Q: The target is a YXWGXW repeat-containing protein from Chitinophagaceae.

Target sequence: MKQWINAAWMACLLCLFMSFADAQRIRVKVRPVRPTVVVKQTPSPGVGHVWIDEDWEPRGQAYGWKGGYWATPPRKGAIYVKGHWAKTRYGWEWVPGHWR

Starting nanobody, numbered sequentially along its chain: QVQLVESGGGSVQAGGSLRLSCAASGRTASELARAWFRQAPGKERENVAVISSNGQVTYYAESVKGRFTISRDNAKNTVYLQMNSLKPEDTAVYYCAADKFIGPGFTSPGYYQYWGQGTQVTVSS

Predicted complex (target, then binder):
Amino acid sequence: MKQWINAAWMACLLCLFMSFADAQRIRVKVRPVRPTVVVKQTPSPGVGHVWIDEDWEPRGQAYGWKGGYWATPPRKGAIYVKGHWAKTRYGWEWVPGHWR
Amino acid sequence: QVQLVESGGGSVQAGGSLRLSCAASGRTASELARAWFRQAPGKERENVAVISSNGQVTYYAESVKGRFTISRDNAKNTVYLQMNSLKPEDTAVYYCAADKFIGPGFTSPGYYQYWGQGTQVTVSS
């Protein structure tokens, strides 16, 4: 009984860690500072493409900067809504941009 | 599961040029930023240059600005470091490193997930 309960509990914990490790929202006390880098904006690849100069993605318990690229519209006439930092009671989180 | 292999090191006189290559293998290699680091005898490993996965974002250490150029060819999964106007102070083992991101702390060796074995560059006066 004790051995069975411990094994089931450990399997549950492993599933929980694997289940939400990649999808967990990340909140930070202070918004990260953009790295001091040189960004070369190339000419637009075509009509409707949007230059993204700020974008962030979770990296462990923080954010990695991933700006400096052209976003391709998913369809003719699509409008890009820029990403932004949102303040929550637990800290800041990055809301990615999207097309509408 | 990314492997990095540096090449192009060697000996050159001061004022000369070398081009280092960092060939990458593995399924996600084209999605990674690449960095060059160097370590001279008796010194800590230091960042030299960084390039984003799409090649549009770069960084250079102050000591190499205007002399070194980082570039990449994603069709070959290879990053280059063109080193011009070489000085004896550039003598070091040069390492290629990679990570998905360029973020806070990116000039530190501890930032990077993947490393090559290094290539020796020797600049004689």

A: All structures and binding effects here are computed estimates that experiments would have to confirm.

Q: The first round is K100H, in the binder's CDR3, where lysine forms a salt bridge with target E57. What happens?

A: Predicted affinity is lower, and the variant finds no reliable pose. Histidine, shorter and mostly neutral, probably cannot preserve that charge pair.

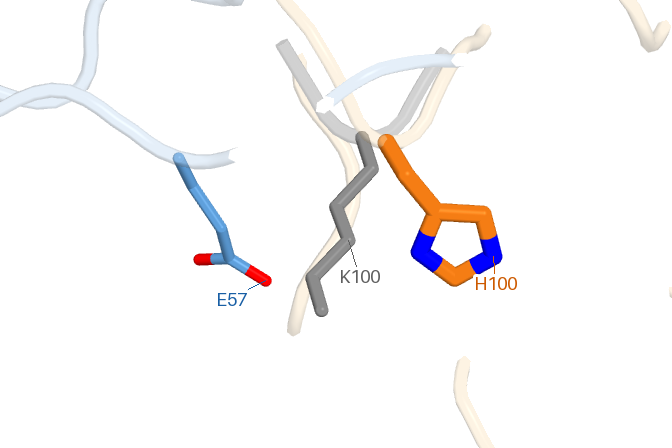
K100H overlaid on the earlier pose near E57, with the old side chain gray, the new one orange and the target blue. These views use one predicted model apiece and draw its polar contacts as dashes; the text follows the consensus of the predictions, so the two can differ.

Q: Next door, F101 rests against target E57, R59 and G64. What about F101G?

A: It is predicted to be damaging, leaving the binder's placement uncertain. In this background, nothing seems to compensate for the missing ring.

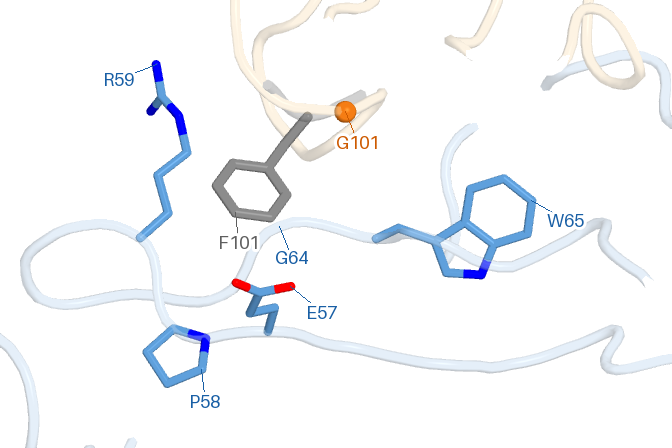
F101G overlaid on the earlier pose, near target E57, R59 and G64.

Q: F106, also in CDR3, lies against target P35 and V37. How does F106S fare?

A: Predicted affinity falls, and no convincing complex emerges. A small polar serine likely covers this hydrophobic patch poorly.

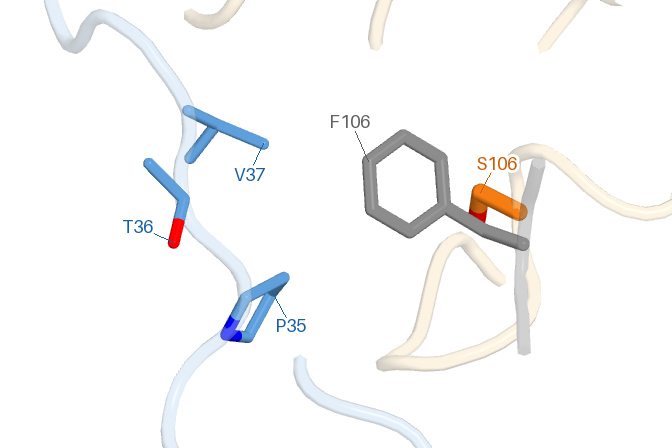
F106S overlaid on the earlier pose, beside target P35 and V37.

Q: In CDR2, T58 hydrogen-bonds to target V38, backbone to backbone. What does T58A do?

A: This substitution is predicted to be damaging, with no dependable pose. Alanine has the same backbone atoms, so the contact alone does not explain it. Threonine's preference for extended conformations may matter.

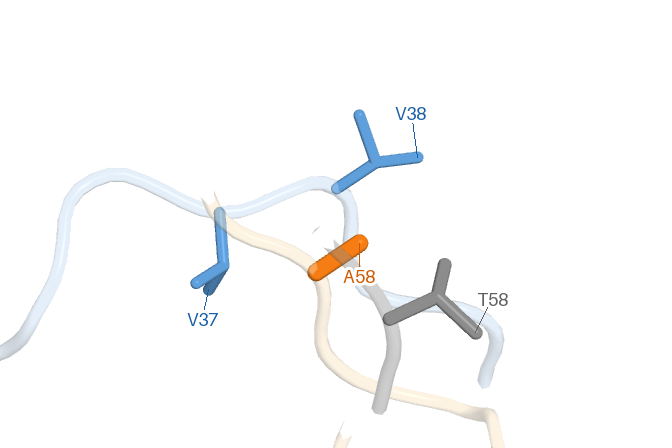
T58A beside target V37 and V38.

Q: D99 in CDR3 makes a salt bridge with target R59. And D99W?

A: Predicted affinity drops, and the binding arrangement becomes unclear. Tryptophan removes the negative charge and adds bulk, either of which could be responsible.

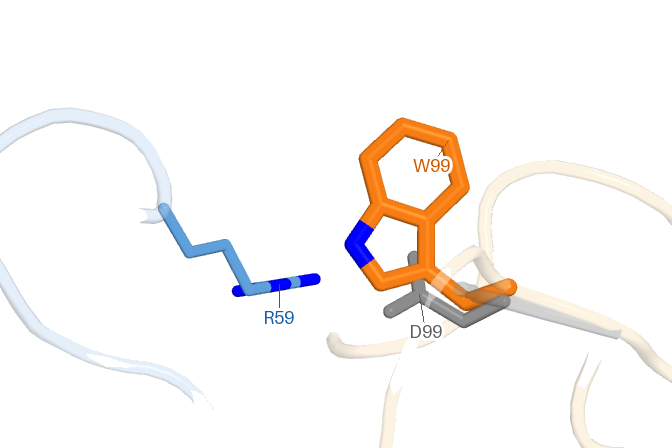
D99W overlaid on the earlier pose, next to target R59.

Q: Suppose K100H, at the lysine paired with target E57, comes with G110S, at a CDR3 glycine lacking steady target contact?

A: Together they are predicted to be damaging, again without a trustworthy pose. Serine evidently does not rescue the histidine, and the starting sequence remains the working design.

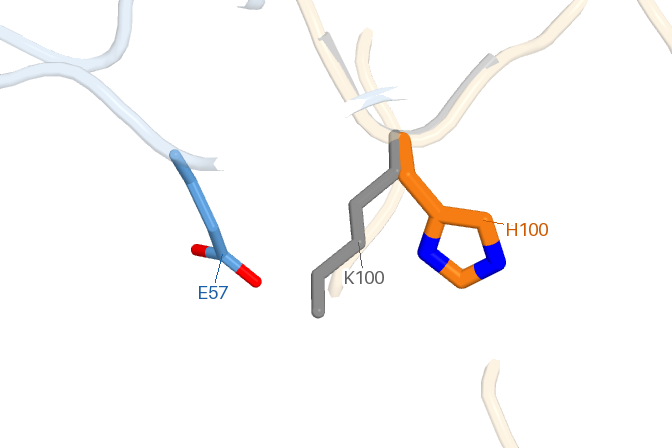
K100H overlaid on the earlier pose, near target E57.

Q: The next round combines N54S and F101G. N54 in CDR2 hydrogen-bonds to the backbone of target G68, while F101 contacts E57, R59 and G64.

A: Predicted affinity is higher, and this becomes the working design. S54 keeps the bond to G68, and G101's backbone now hydrogen-bonds to E57. Binder K100 trades its salt bridge for packing against E57. Since F101G alone is unfavorable and N54S is not tested separately, the gain belongs to the pair, perhaps through a reseating of the loops.

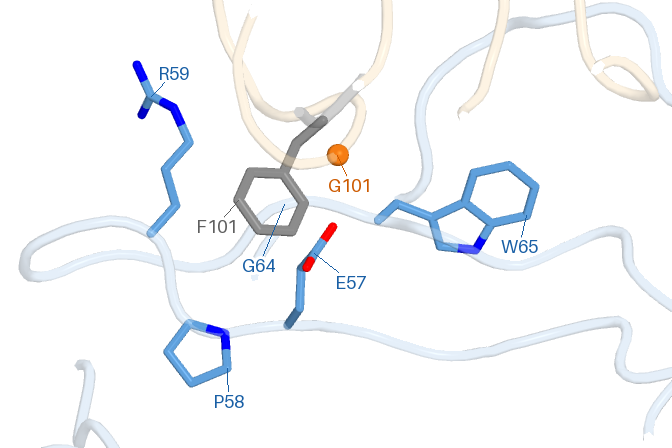
F101G among target E57, R59, G64 and W65.

Q: Now K100 lies against target E57 and R59, and G101 bonds to E57. What about K100R with G101S?

A: The combination is predicted to be severely damaging, with no credible pose. Arginine might repel R59, or serine might restrict a backbone that needs glycine's freedom; the effects cannot be separated.

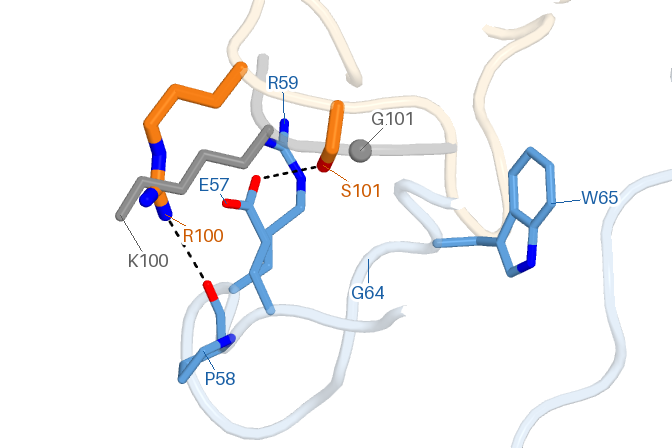
K100R and G101S near target E57, P58 and R59.

Q: What does K100H alone do here, with the lysine leaning on target E57 and R59?

A: Predicted affinity is much higher, so it joins the working design. H100 hydrogen-bonds to E57 and packs against both residues. Binder Y111 gains a hydrogen bond to R59, while D99 loses its salt bridge there. Unlike in the starting design, lysine had no charge pair to give up, which may explain the reversal.

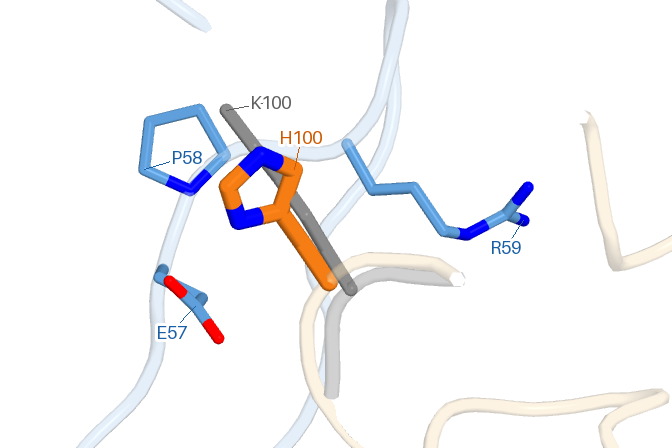
K100H beside target E57, P58 and R59.

Q: Q56 in CDR2 pairs backbones with target K40, hydrogen-bonds to T42 and touches W51. How does Q56E fare?

A: It is predicted to be strongly damaging, and no pose can be trusted. Glutamate has a similar shape, but its side chain cannot donate hydrogen bonds, and its charge may be costly to bury beside W51.

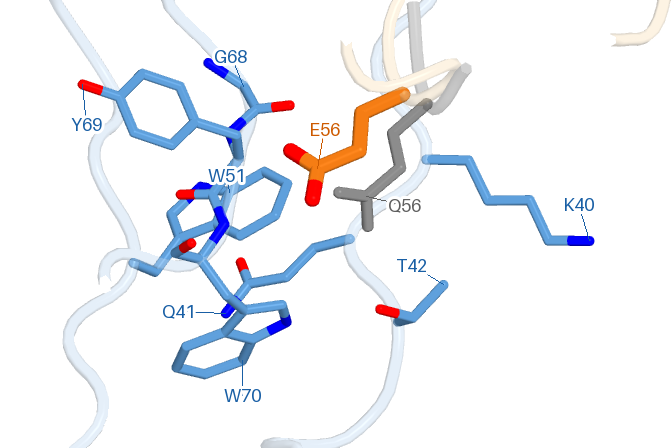
Q56E overlaid on the earlier pose, near target K40, T42 and W51.

Q: Y59 in CDR2 only grazes target T36 and V37. What follows from Y59T?

A: Predicted affinity is far lower, with the complex left unresolved. Such light contacts do not account for this; tyrosine may support the nanobody's own structure.

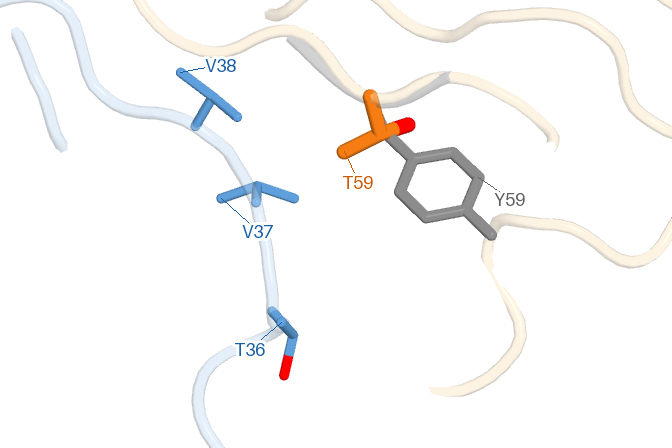
Y59T overlaid on the earlier pose, near target T36 and V37.

Q: G103 in CDR3 just brushes target Y63, G64 and W65. And G103S?

A: The modelled result is a large loss of affinity. Yet serine hydrogen-bonds to the backbones of Y63 and W65, and binder P104 gains contact with V33, while Y111 loses a hydrogen bond to R59. The new contacts may come at the price of a strained loop.

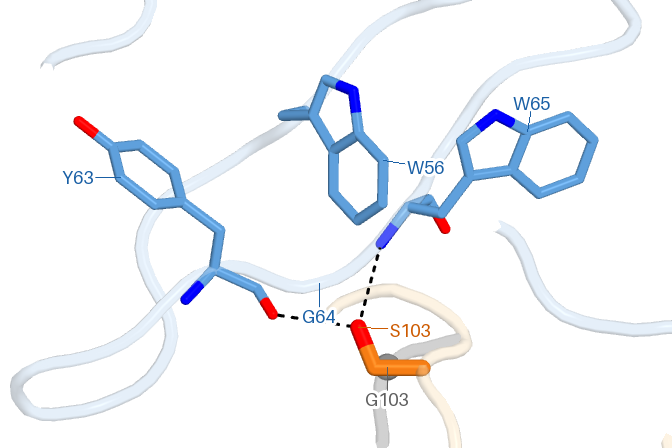
G103S beside target Y63, G64 and W65.

Q: V57 in CDR2 sits against target V37, V39 and W65. What does V57A do?

A: It is predicted to be highly advantageous and is carried forward. Alanine still contacts V37 and W65, though not V39. Elsewhere in the binder, D99 regains its salt bridge with R59, I102 reaches V37, and Y111 gives up a hydrogen bond to R59. The smaller side chain plausibly lets both loops settle more snugly.

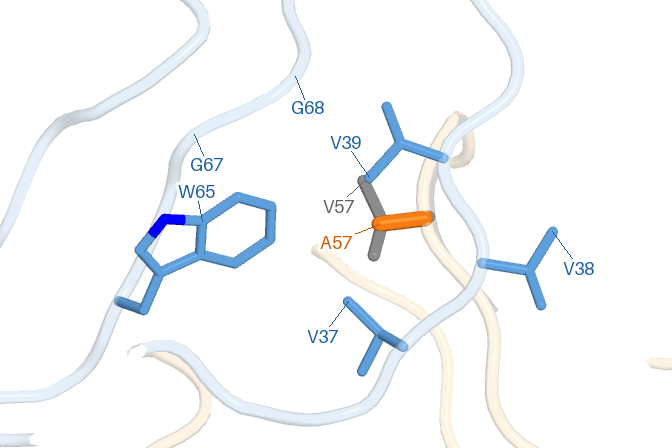
V57A among target V37, V39 and W65.

Q: Y111 in CDR3 still packs against target R59 and hydrogen-bonds to it through its backbone. What about Y111D?

A: Predicted affinity drops sharply, and the binder has no clear placement. Although aspartate could attract arginine, the broad aromatic surface seems more valuable here.

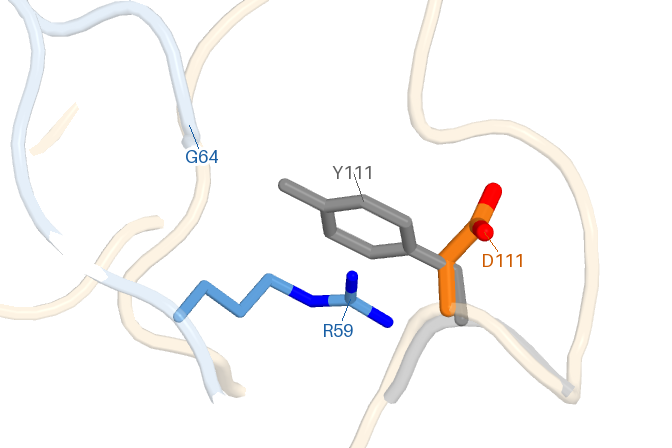
Y111D overlaid on the earlier pose, near target R59 and G64.

Q: Take Q56W with D99Q. The glutamine contacts target K40, T42 and W51, and the aspartate pairs with R59.

A: This round is predicted to be very damaging, yielding no reliable complex. Tryptophan may crowd a polar site, and glutamine cannot form the salt bridge. Either or both could be to blame.

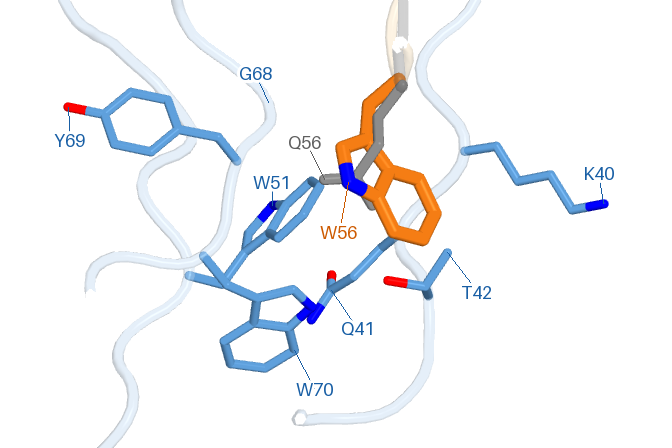
Q56W overlaid on the earlier pose, near target K40, T42 and W51.

Q: How about S54T with T58A? S54 bonds to target G68 and touches Y69, while T58 pairs backbones with V38.

A: Predicted affinity is lower, so neither is kept. Both positions retain those contacts, leaving the loss unexplained. T58A is also unfavorable by itself in the starting design, but S54T may contribute here.

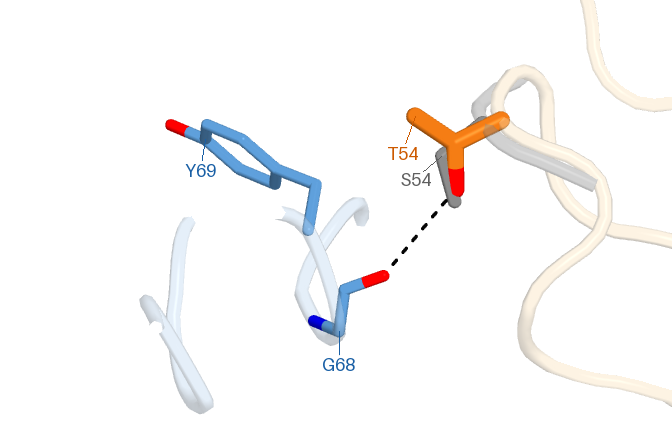
S54T beside target G68 and Y69.

Q: Which design is best overall?

A: The one carrying N54S, V57A, K100H and F101G. Its predicted affinity is much higher than the start's, and its interface is modelled with confidence.

Final sequence: QVQLVESGGGSVQAGGSLRLSCAASGRTASELARAWFRQAPGKERENVAVISSSGQATYYAESVKGRFTISRDNAKNTVYLQMNSLKPEDTAVYYCAADHGIGPGFTSPGYYQYWGQGTQVTVSS

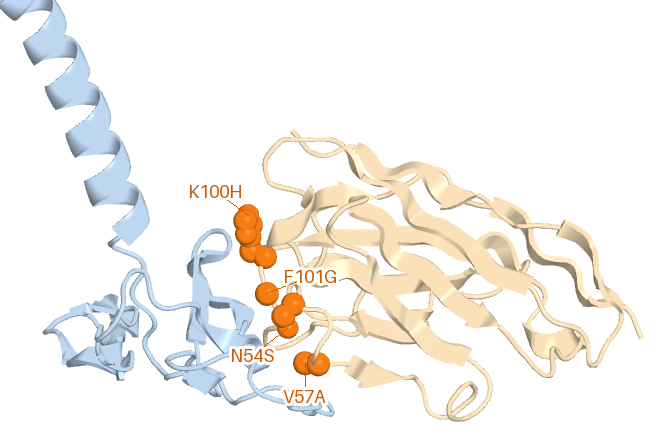
The final complex, with the target pale blue, the binder pale orange and the changed side chains as orange spheres.

Q: What does this target want from a binder?

A: In CDR2, the predictions favor backbone pairing with target V38 and K40, through T58 and Q56, with the neutral glutamine also reaching T42 and W51. Small side chains fit nearby: alanine at 57 against target V37 and W65, and serine at 54 by G68 and Y69.

In CDR3, they favor acidic D99 and aromatic Y111 around target R59, with H100 and the G101 backbone engaging E57. That histidine is favored only once S54 and G101 are in place. Nonpolar I102, P104 and F106 cover the target's P32, P35 and V37.

The predictions argue against charge or bulk at binder position 56, removing the acid at 99, giving up the rings at 59, 106 or 111, and replacing T58 with alanine or G103 with serine, even where that serine adds hydrogen bonds.